The surface that the binder covers on its target, pyridoxamine 5'-phosphate oxidase from Actinomycetes, is a stretch of β-strands together with the loops and a small helical segment around them. The binder is a helical miniprotein of 69 residues. All structures and binding effects described here are computed, and none has been measured.

Target sequence: MSIPVALSDLAATLERFGSGFLLTTAGERIKVVVVDPVVDGSTLRISDPGGGTRANLAANPVLTLTYAPLTPREHALIVDGTGRVEGSDVLVTPTGAVLHRPASHASGPVPEEGCGQDCRPVGPSNPA

Starting binder sequence: SEEDDEWVIDFLMTVFSRLRELRRKLSPAQAQMVLKQIFEAFARRSKSRRIREFFEAAMREIEERMREG

Each step mutates the parent, meaning the best binder so far, and is compared with it. The first parent is the starting design, which cannot be placed on the target with any certainty.

Step 1 is Leu19Phe, in helix 1. The complex between the target and this variant is predicted to be less tight than the parent's. Neither design settles into a reliable position, so there are no contacts to explain why the larger, aromatic side chain fares worse. The starting design remains the parent.

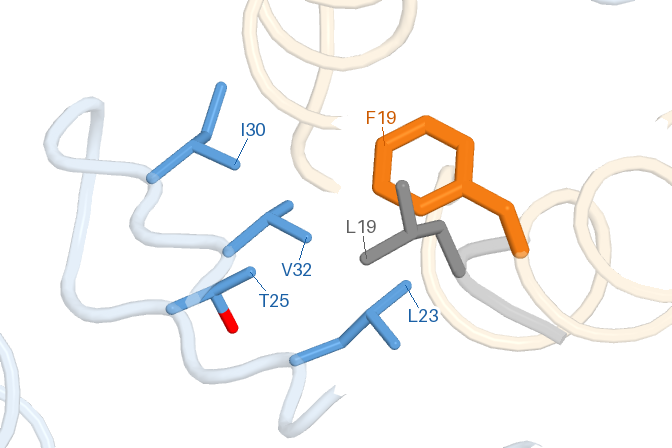
Leu19Phe with target Leu23, Thr25, Ile30 and Val32, showing the old side chain in gray, the new one in orange and the target's residues in blue. Only one of the repeated predictions is pictured each time, with dashes for its possible hydrogen bonds; the text counts only contacts that most of the models share.

Step 2 is Arg20Ile + Leu26Gln + Arg45Met, in helix 1, the following loop and helix 2 respectively. Set against the parent, this variant is a weaker predicted binder. It removes two positive charges and makes a loop residue polar, but its placement is still uncertain and no single mutation can be blamed. All three are dropped.

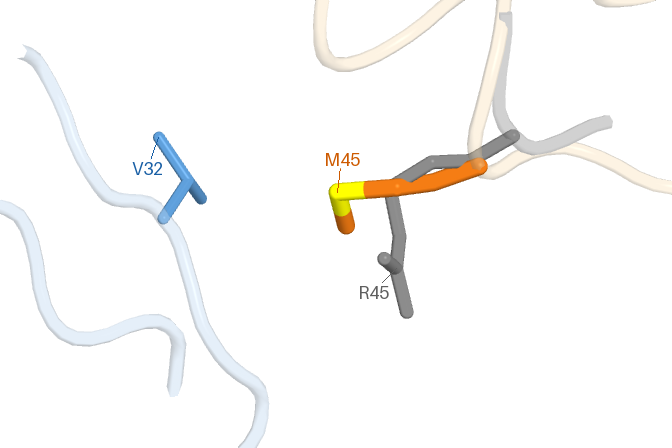
Arg45Met with target Val32, the old binder laid onto the new pose.

Step 3 is Met13Gln, in helix 1. For modelled binding, the mutation is beneficial. The binder now takes a defined position, with Gln13 lying against target Ala106 and Pro109 and hydrogen bonding to the backbone of target Gly108. Glutamine has about the reach of methionine but ends in an amide, which plausibly suits an exposed stretch of backbone. This variant becomes the parent.

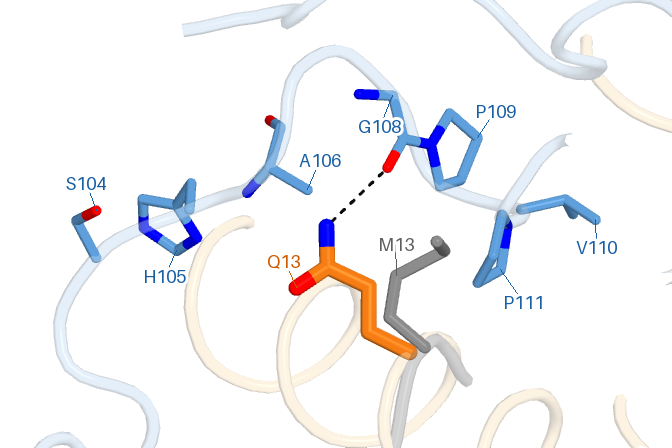
Met13Gln with target Ala106, Gly108, Pro109 and neighbouring residues.

Step 4 is Arg18Gln + Ala41Gly + Ile51Arg, one mutation in each helix. With all three present, the binder's hold on the target is expected to tighten. Gln18 stays against target Thr64 and Ile78 but gives up the arginine's salt bridge with target Asp80. Ala41 rests on target Phe21, whereas Gly41 only grazes that ring and target Val34. Position 51 makes no lasting contact in either form.

The binder also shifts: its Glu6 gains a hydrogen bond to target His105, its Phe11 meets target Thr66, and its Gln37 meets target Val32. The new seating may outweigh the lost salt bridge, though the credit cannot be divided among the mutations. All three are carried forward.

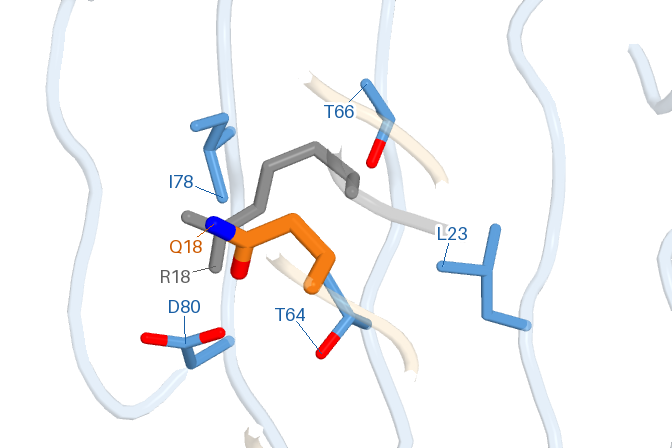
Arg18Gln with target Leu23, Thr64, Thr66, Ile78 and Asp80.

Step 5 is Leu26Arg, in the loop between helices 1 and 2. The resulting complex is predicted to be far less tight than the parent's. Leu26 leans on target Ile30, and with arginine there the binder no longer has a dependable placement. A charged group is probably a poor substitute in this hydrophobic pairing. Leu26 stays.

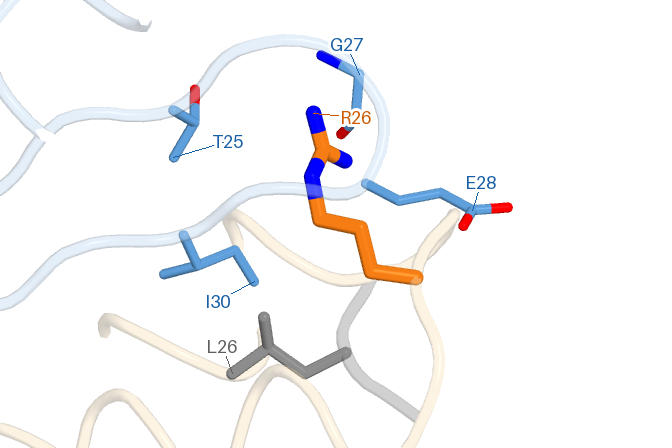
Leu26Arg with target Thr25, Gly27, Glu28 and Ile30, the variant laid onto the earlier design's pose.

Step 6 is Trp7Met, early in helix 1. Compared with the parent, this variant is computed to be a stronger binder. Trp7 touches target Ala68 and Pro69, while Met7 touches target Pro69 and Pro72. Binder Glu3 also reaches that Pro72, although binder Glu6 loses target His105 and binder Leu22 loses target Val62. A slim, flexible side chain may follow this proline-bearing loop better than a rigid indole does. Met7 joins the parent.

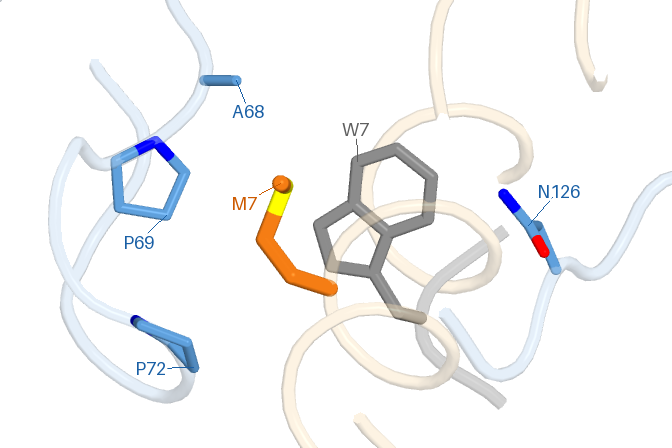
Trp7Met with target Ala68, Pro69, Pro72 and Asn126.

Step 7 is Leu35Met, in helix 2. For predicted binding, the mutation is very harmful. Neither side chain engages the target consistently, yet the binder moves, and its Phe42 gains a contact with target Ala68. These contacts do not explain the loss, which may be an indirect effect on how this particular parent is seated. The parent keeps Leu35.

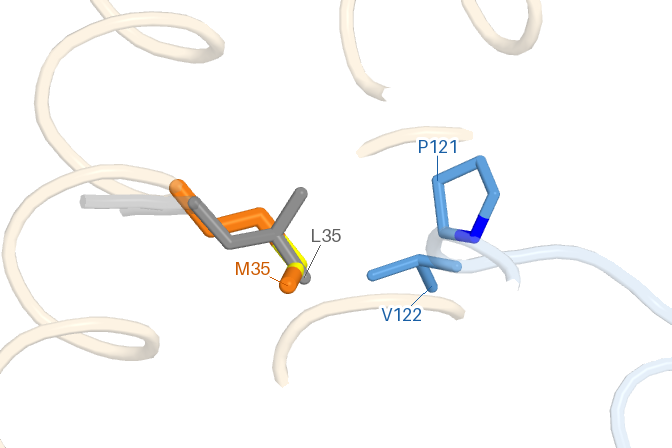
Leu35Met with target Pro121 and Val122.

Step 8 is Phe16Leu, in helix 1. With this mutation, the binder's hold is expected to loosen greatly. Phe16 has no regular partner on the target, but the leucine variant cannot be reliably positioned at all. One possibility is that the ring supports the binder's own helical bundle, and through it the binding face. Phe16 is retained.

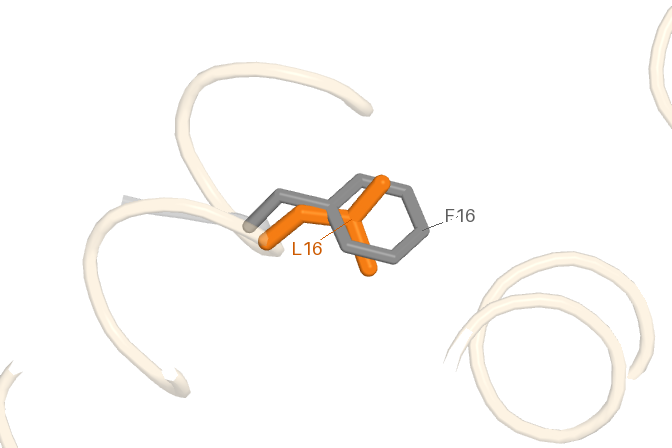
Phe16Leu, the variant laid onto the earlier design's pose, with no target residue close enough to draw.

Step 9 is Ala58Lys + Ile62Thr, both in helix 3. The modelled complex is tighter than the parent's. Neither position holds on to the target before or after, but the binder settles differently: its Asp10 hydrogen bonds to target His105, and its Leu22 meets target Val62 and Leu63. The two more polar side chains seem to act indirectly, through the seating of helix 1, and their separate effects are unknown. Both enter the parent.

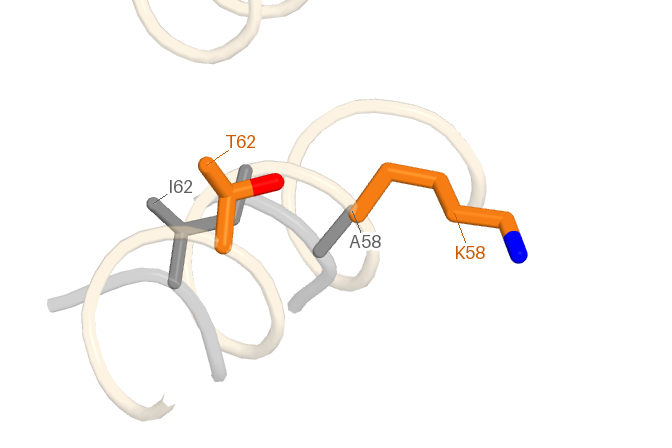
Ala58Lys + Ile62Thr, with no target residue close enough to draw.

Step 10 is Leu26Met. Set against the parent, this variant is an about equivalent binder in the prediction. The pose shifts, but methionine lies against target Ile30 as leucine does. Taken with the arginine of step 5, this suggests that hydrophobic character matters more here than exact shape. The parent is unchanged.

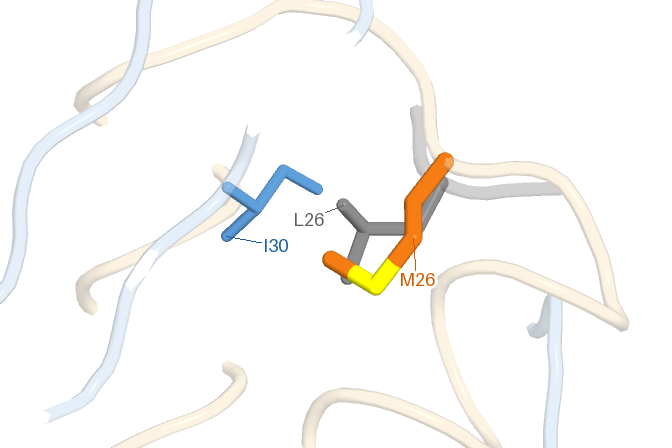
Leu26Met with target Ile30.

Step 11 is Arg23Lys, in the same binder loop. For computed binding, the mutation is of little consequence. Arg23 touches target Thr25 and hydrogen bonds to the backbone of target Gly27. Lys23 loses that bond, keeps target Thr25, and adds contact with target Ile30 and a salt bridge with target Glu28. As the binder shifts, its Asp10 also loses the hydrogen bond to target His105. Gains and losses appear to cancel, and Arg23 stays.

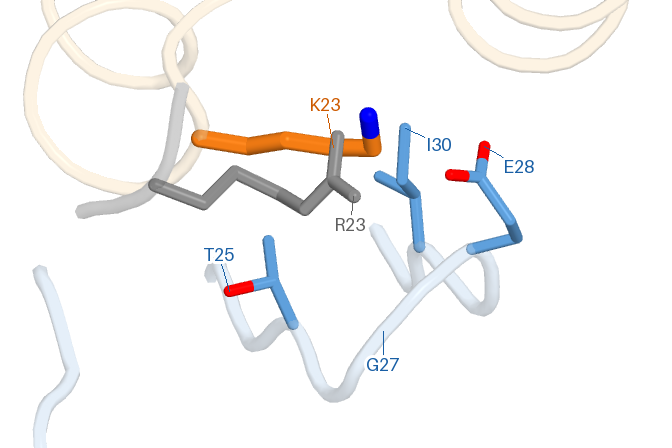
Arg23Lys with target Thr25, Gly27, Glu28 and Ile30.

Step 12 is Leu35Met + Arg45Gln, both in helix 2. With the pair present, the predicted hold loosens sharply. Position 35 again has no stable contact. Arg45 lies along target Ser19 and Val34, hydrogen bonds to that serine and forms a salt bridge with target Asp36, while Gln45 merely touches the serine. The lost polar interactions are a likely cost, but Leu35Met alone is harmful in step 7, so this pair cannot settle the cause. Neither mutation is kept.

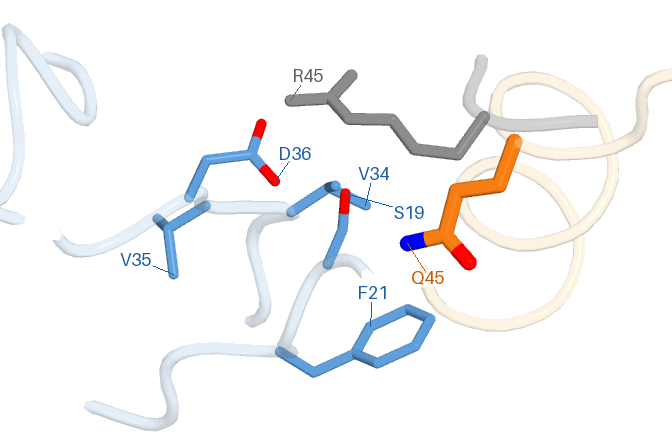
Arg45Gln with target Ser19, Phe21, Val34, Val35 and Asp36.

Step 13 is Phe11Leu, in helix 1. This complex is computed to be much less tight than the parent's. The Phe11 ring spans target Phe21, Thr66, Tyr67 and Ala68, of which leucine reaches only Phe21 and Ala68. In the shifted pose, binder Thr14 picks up target Thr66, but binder Met7 leaves target Pro69 and binder Asp10 no longer rests on target Pro102. A broad aromatic face seems to cover this patch in a way that leucine cannot. Phe11 remains.

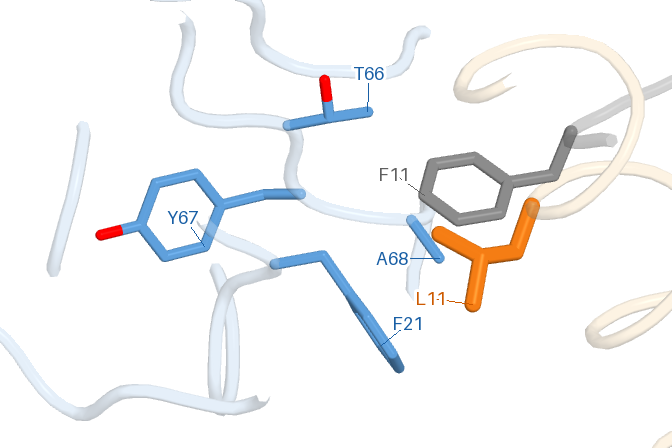
Phe11Leu with target Phe21, Thr66, Tyr67 and Ala68.

Step 14 is Gln37Lys, in helix 2. Next to the parent, this variant is a far weaker predicted binder. Both side chains touch target Val32, but only glutamine hydrogen bonds to its backbone. The binder moves, so that its Leu22 loses target Leu63, and its Arg45 loses target Val34 and the hydrogen bond to target Ser19. An amide can both donate and accept hydrogen bonds, which probably lets it fix helix 2 against the strand better than lysine, a donor only. Gln37 is retained.

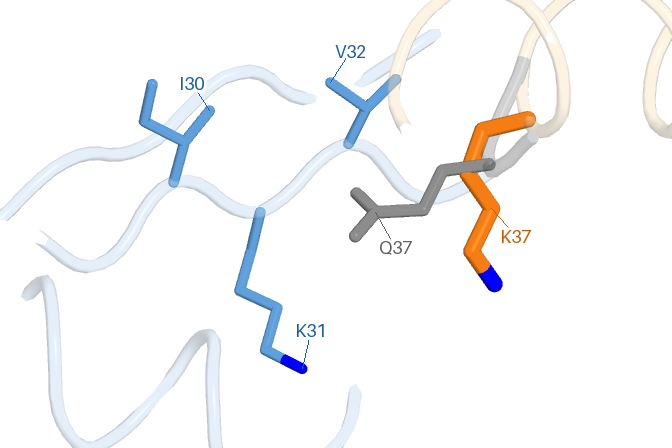
Gln37Lys with target Ile30, Lys31 and Val32.

Step 15 is Arg45Gln alone. For modelled binding, the mutation is severely harmful. The pose shifts, and the shorter, neutral side chain touches target Ser19 without the hydrogen bond, the contact with target Val34 or the salt bridge to target Asp36. This isolates one half of step 12 as sufficient for a large loss, and suggests that the site needs arginine's reach and charge. The parent keeps Arg45.

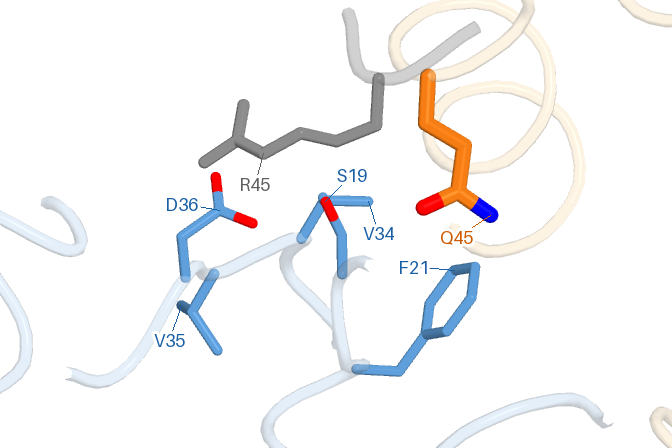
Arg45Gln as a single mutation, with target Ser19, Phe21, Val34, Val35 and Asp36.

Step 16 is Ala31Lys + Ala43Arg + Arg45Gln, all in helix 2. With these in place, the hold is expected to be much looser. Unlike Ala31, Lys31 reaches target Gly114 and Cys115, hydrogen bonding to the glycine's backbone. Position 43 has no persistent partner either way, and Gln45 only brushes target Ser19 and Phe21.

The binder moves, bringing its Ile9, Leu12 and Phe16 to target Cys119, Cys115 and Gly114 respectively. Meanwhile its Asp10 loses the bond to target His105 and its Leu19 leaves target Ile30. The new contacts apparently do not make up for those lost, including the salt bridge of Arg45. The variant is dropped.

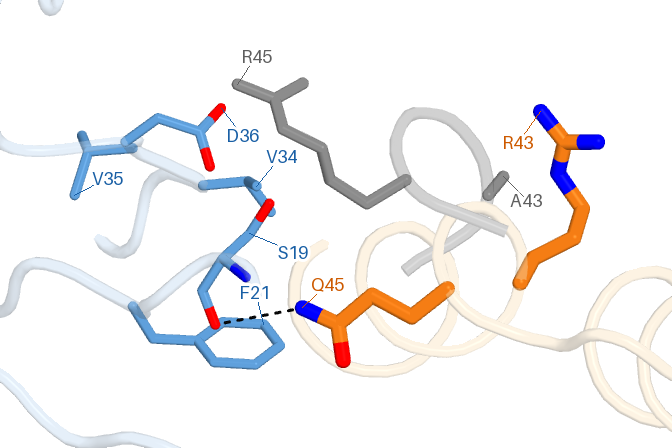
Ala43Arg + Arg45Gln with target Ser19, Phe21, Val34, Val35 and Asp36.

Step 17 is Phe42Leu, in helix 2. The complex is predicted to be far less tight than the parent's. Phe42 bridges target Phe21 and Ala68, whereas leucine reaches only the first. The pose changes, and although binder Gln13 gains target Val110, binder Ile38 leaves target Phe21 and binder Arg45 loses its polar links to target Ser19 and Asp36. The ring probably both fills space and positions its neighbours along the helix. Phe42 stays.

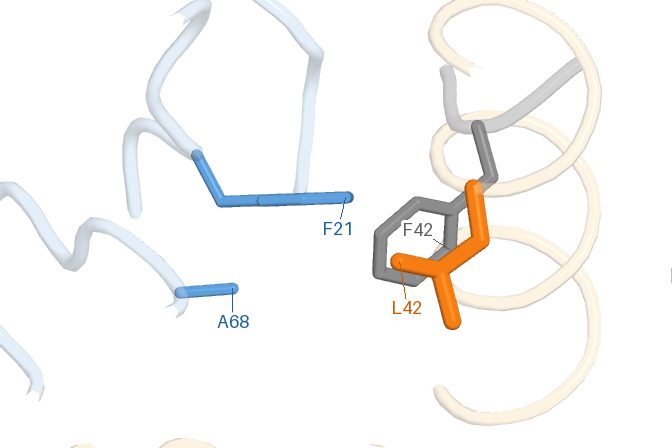
Phe42Leu with target Phe21 and Ala68.

Step 18 is Asp10Asn + Gln32Leu + Leu35Met, the first in helix 1 and the others in helix 2. Set against the parent, this variant is modelled as a roughly equivalent binder. Asn10 keeps target Pro102 but loses target His105, and binder Met7 loses target Pro69. Positions 32 and 35 form no sustained contacts before or after. The contacts do not explain why Met35 is tolerated here and costly in step 7, though both the parent and the accompanying mutations differ. The parent stands.

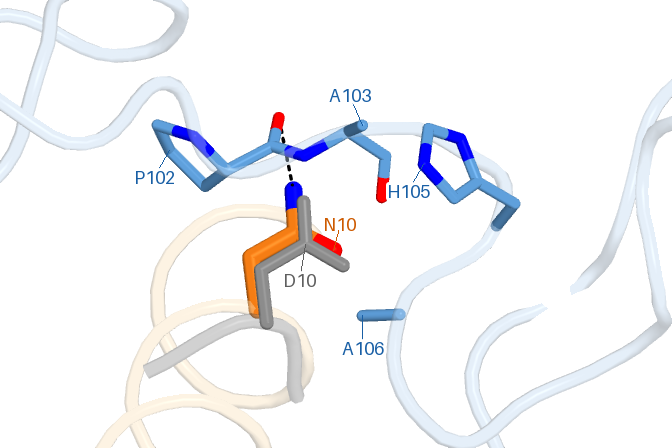
Asp10Asn with target Pro102, Ala103, His105 and Ala106.

The best design overall is the one from step 9, carrying Trp7Met + Met13Gln + Arg18Gln + Ala41Gly + Ile51Arg + Ala58Lys + Ile62Thr. It is predicted to bind far better than the start, and its interface is modelled with confidence.

Final binder sequence: SEEDDEMVIDFLQTVFSQLRELRRKLSPAQAQMVLKQIFEGFARRSKSRRRREFFEAKMRETEERMREG

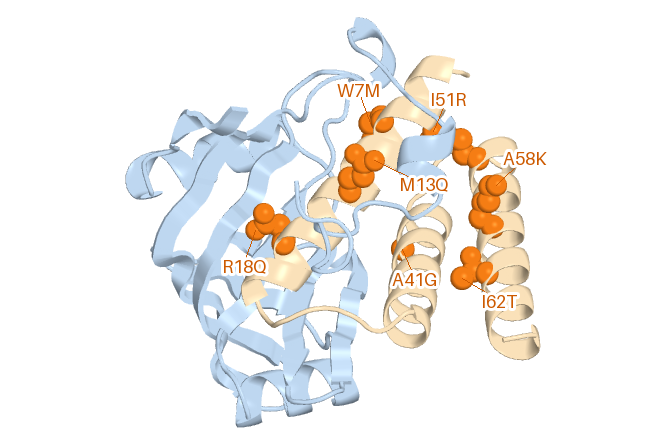
The whole final complex, with the target in pale blue, the binder in pale orange and the side chains that differ from the start as orange spheres.

On this target, the predictions favor a hydrophobic face spread over two helices. Binder positions 11 and 42 do best with aromatic rings against target Phe21 and Ala68. Around them, binder Val15, Leu19, Leu22, Val34 and Ile38 cover strand residues that include target Phe21, Leu23, Ile30 and Val32. Binder position 26 accepts leucine or methionine beside target Ile30, and position 7 prefers methionine to tryptophan near target Pro69.

The predictions also favor specific polar anchors: arginine at binder position 45 for target Ser19 and Asp36, and glutamine at position 37 for the backbone of target Val32. Glutamine is preferred to methionine at binder position 13, although its early contacts do not persist in the final model. Binder position 23 takes arginine or lysine, and the hydrogen bond from binder Asp10 to target His105 appears replaceable.

The changes to avoid, by these predictions, are shrinking either interface phenylalanine to leucine, putting arginine at binder position 26 or lysine at 37, and neutralizing Arg45. Binder residues without a target contact, such as Phe16 and Leu35, also call for care, since even a conservative mutation there can greatly weaken modelled binding.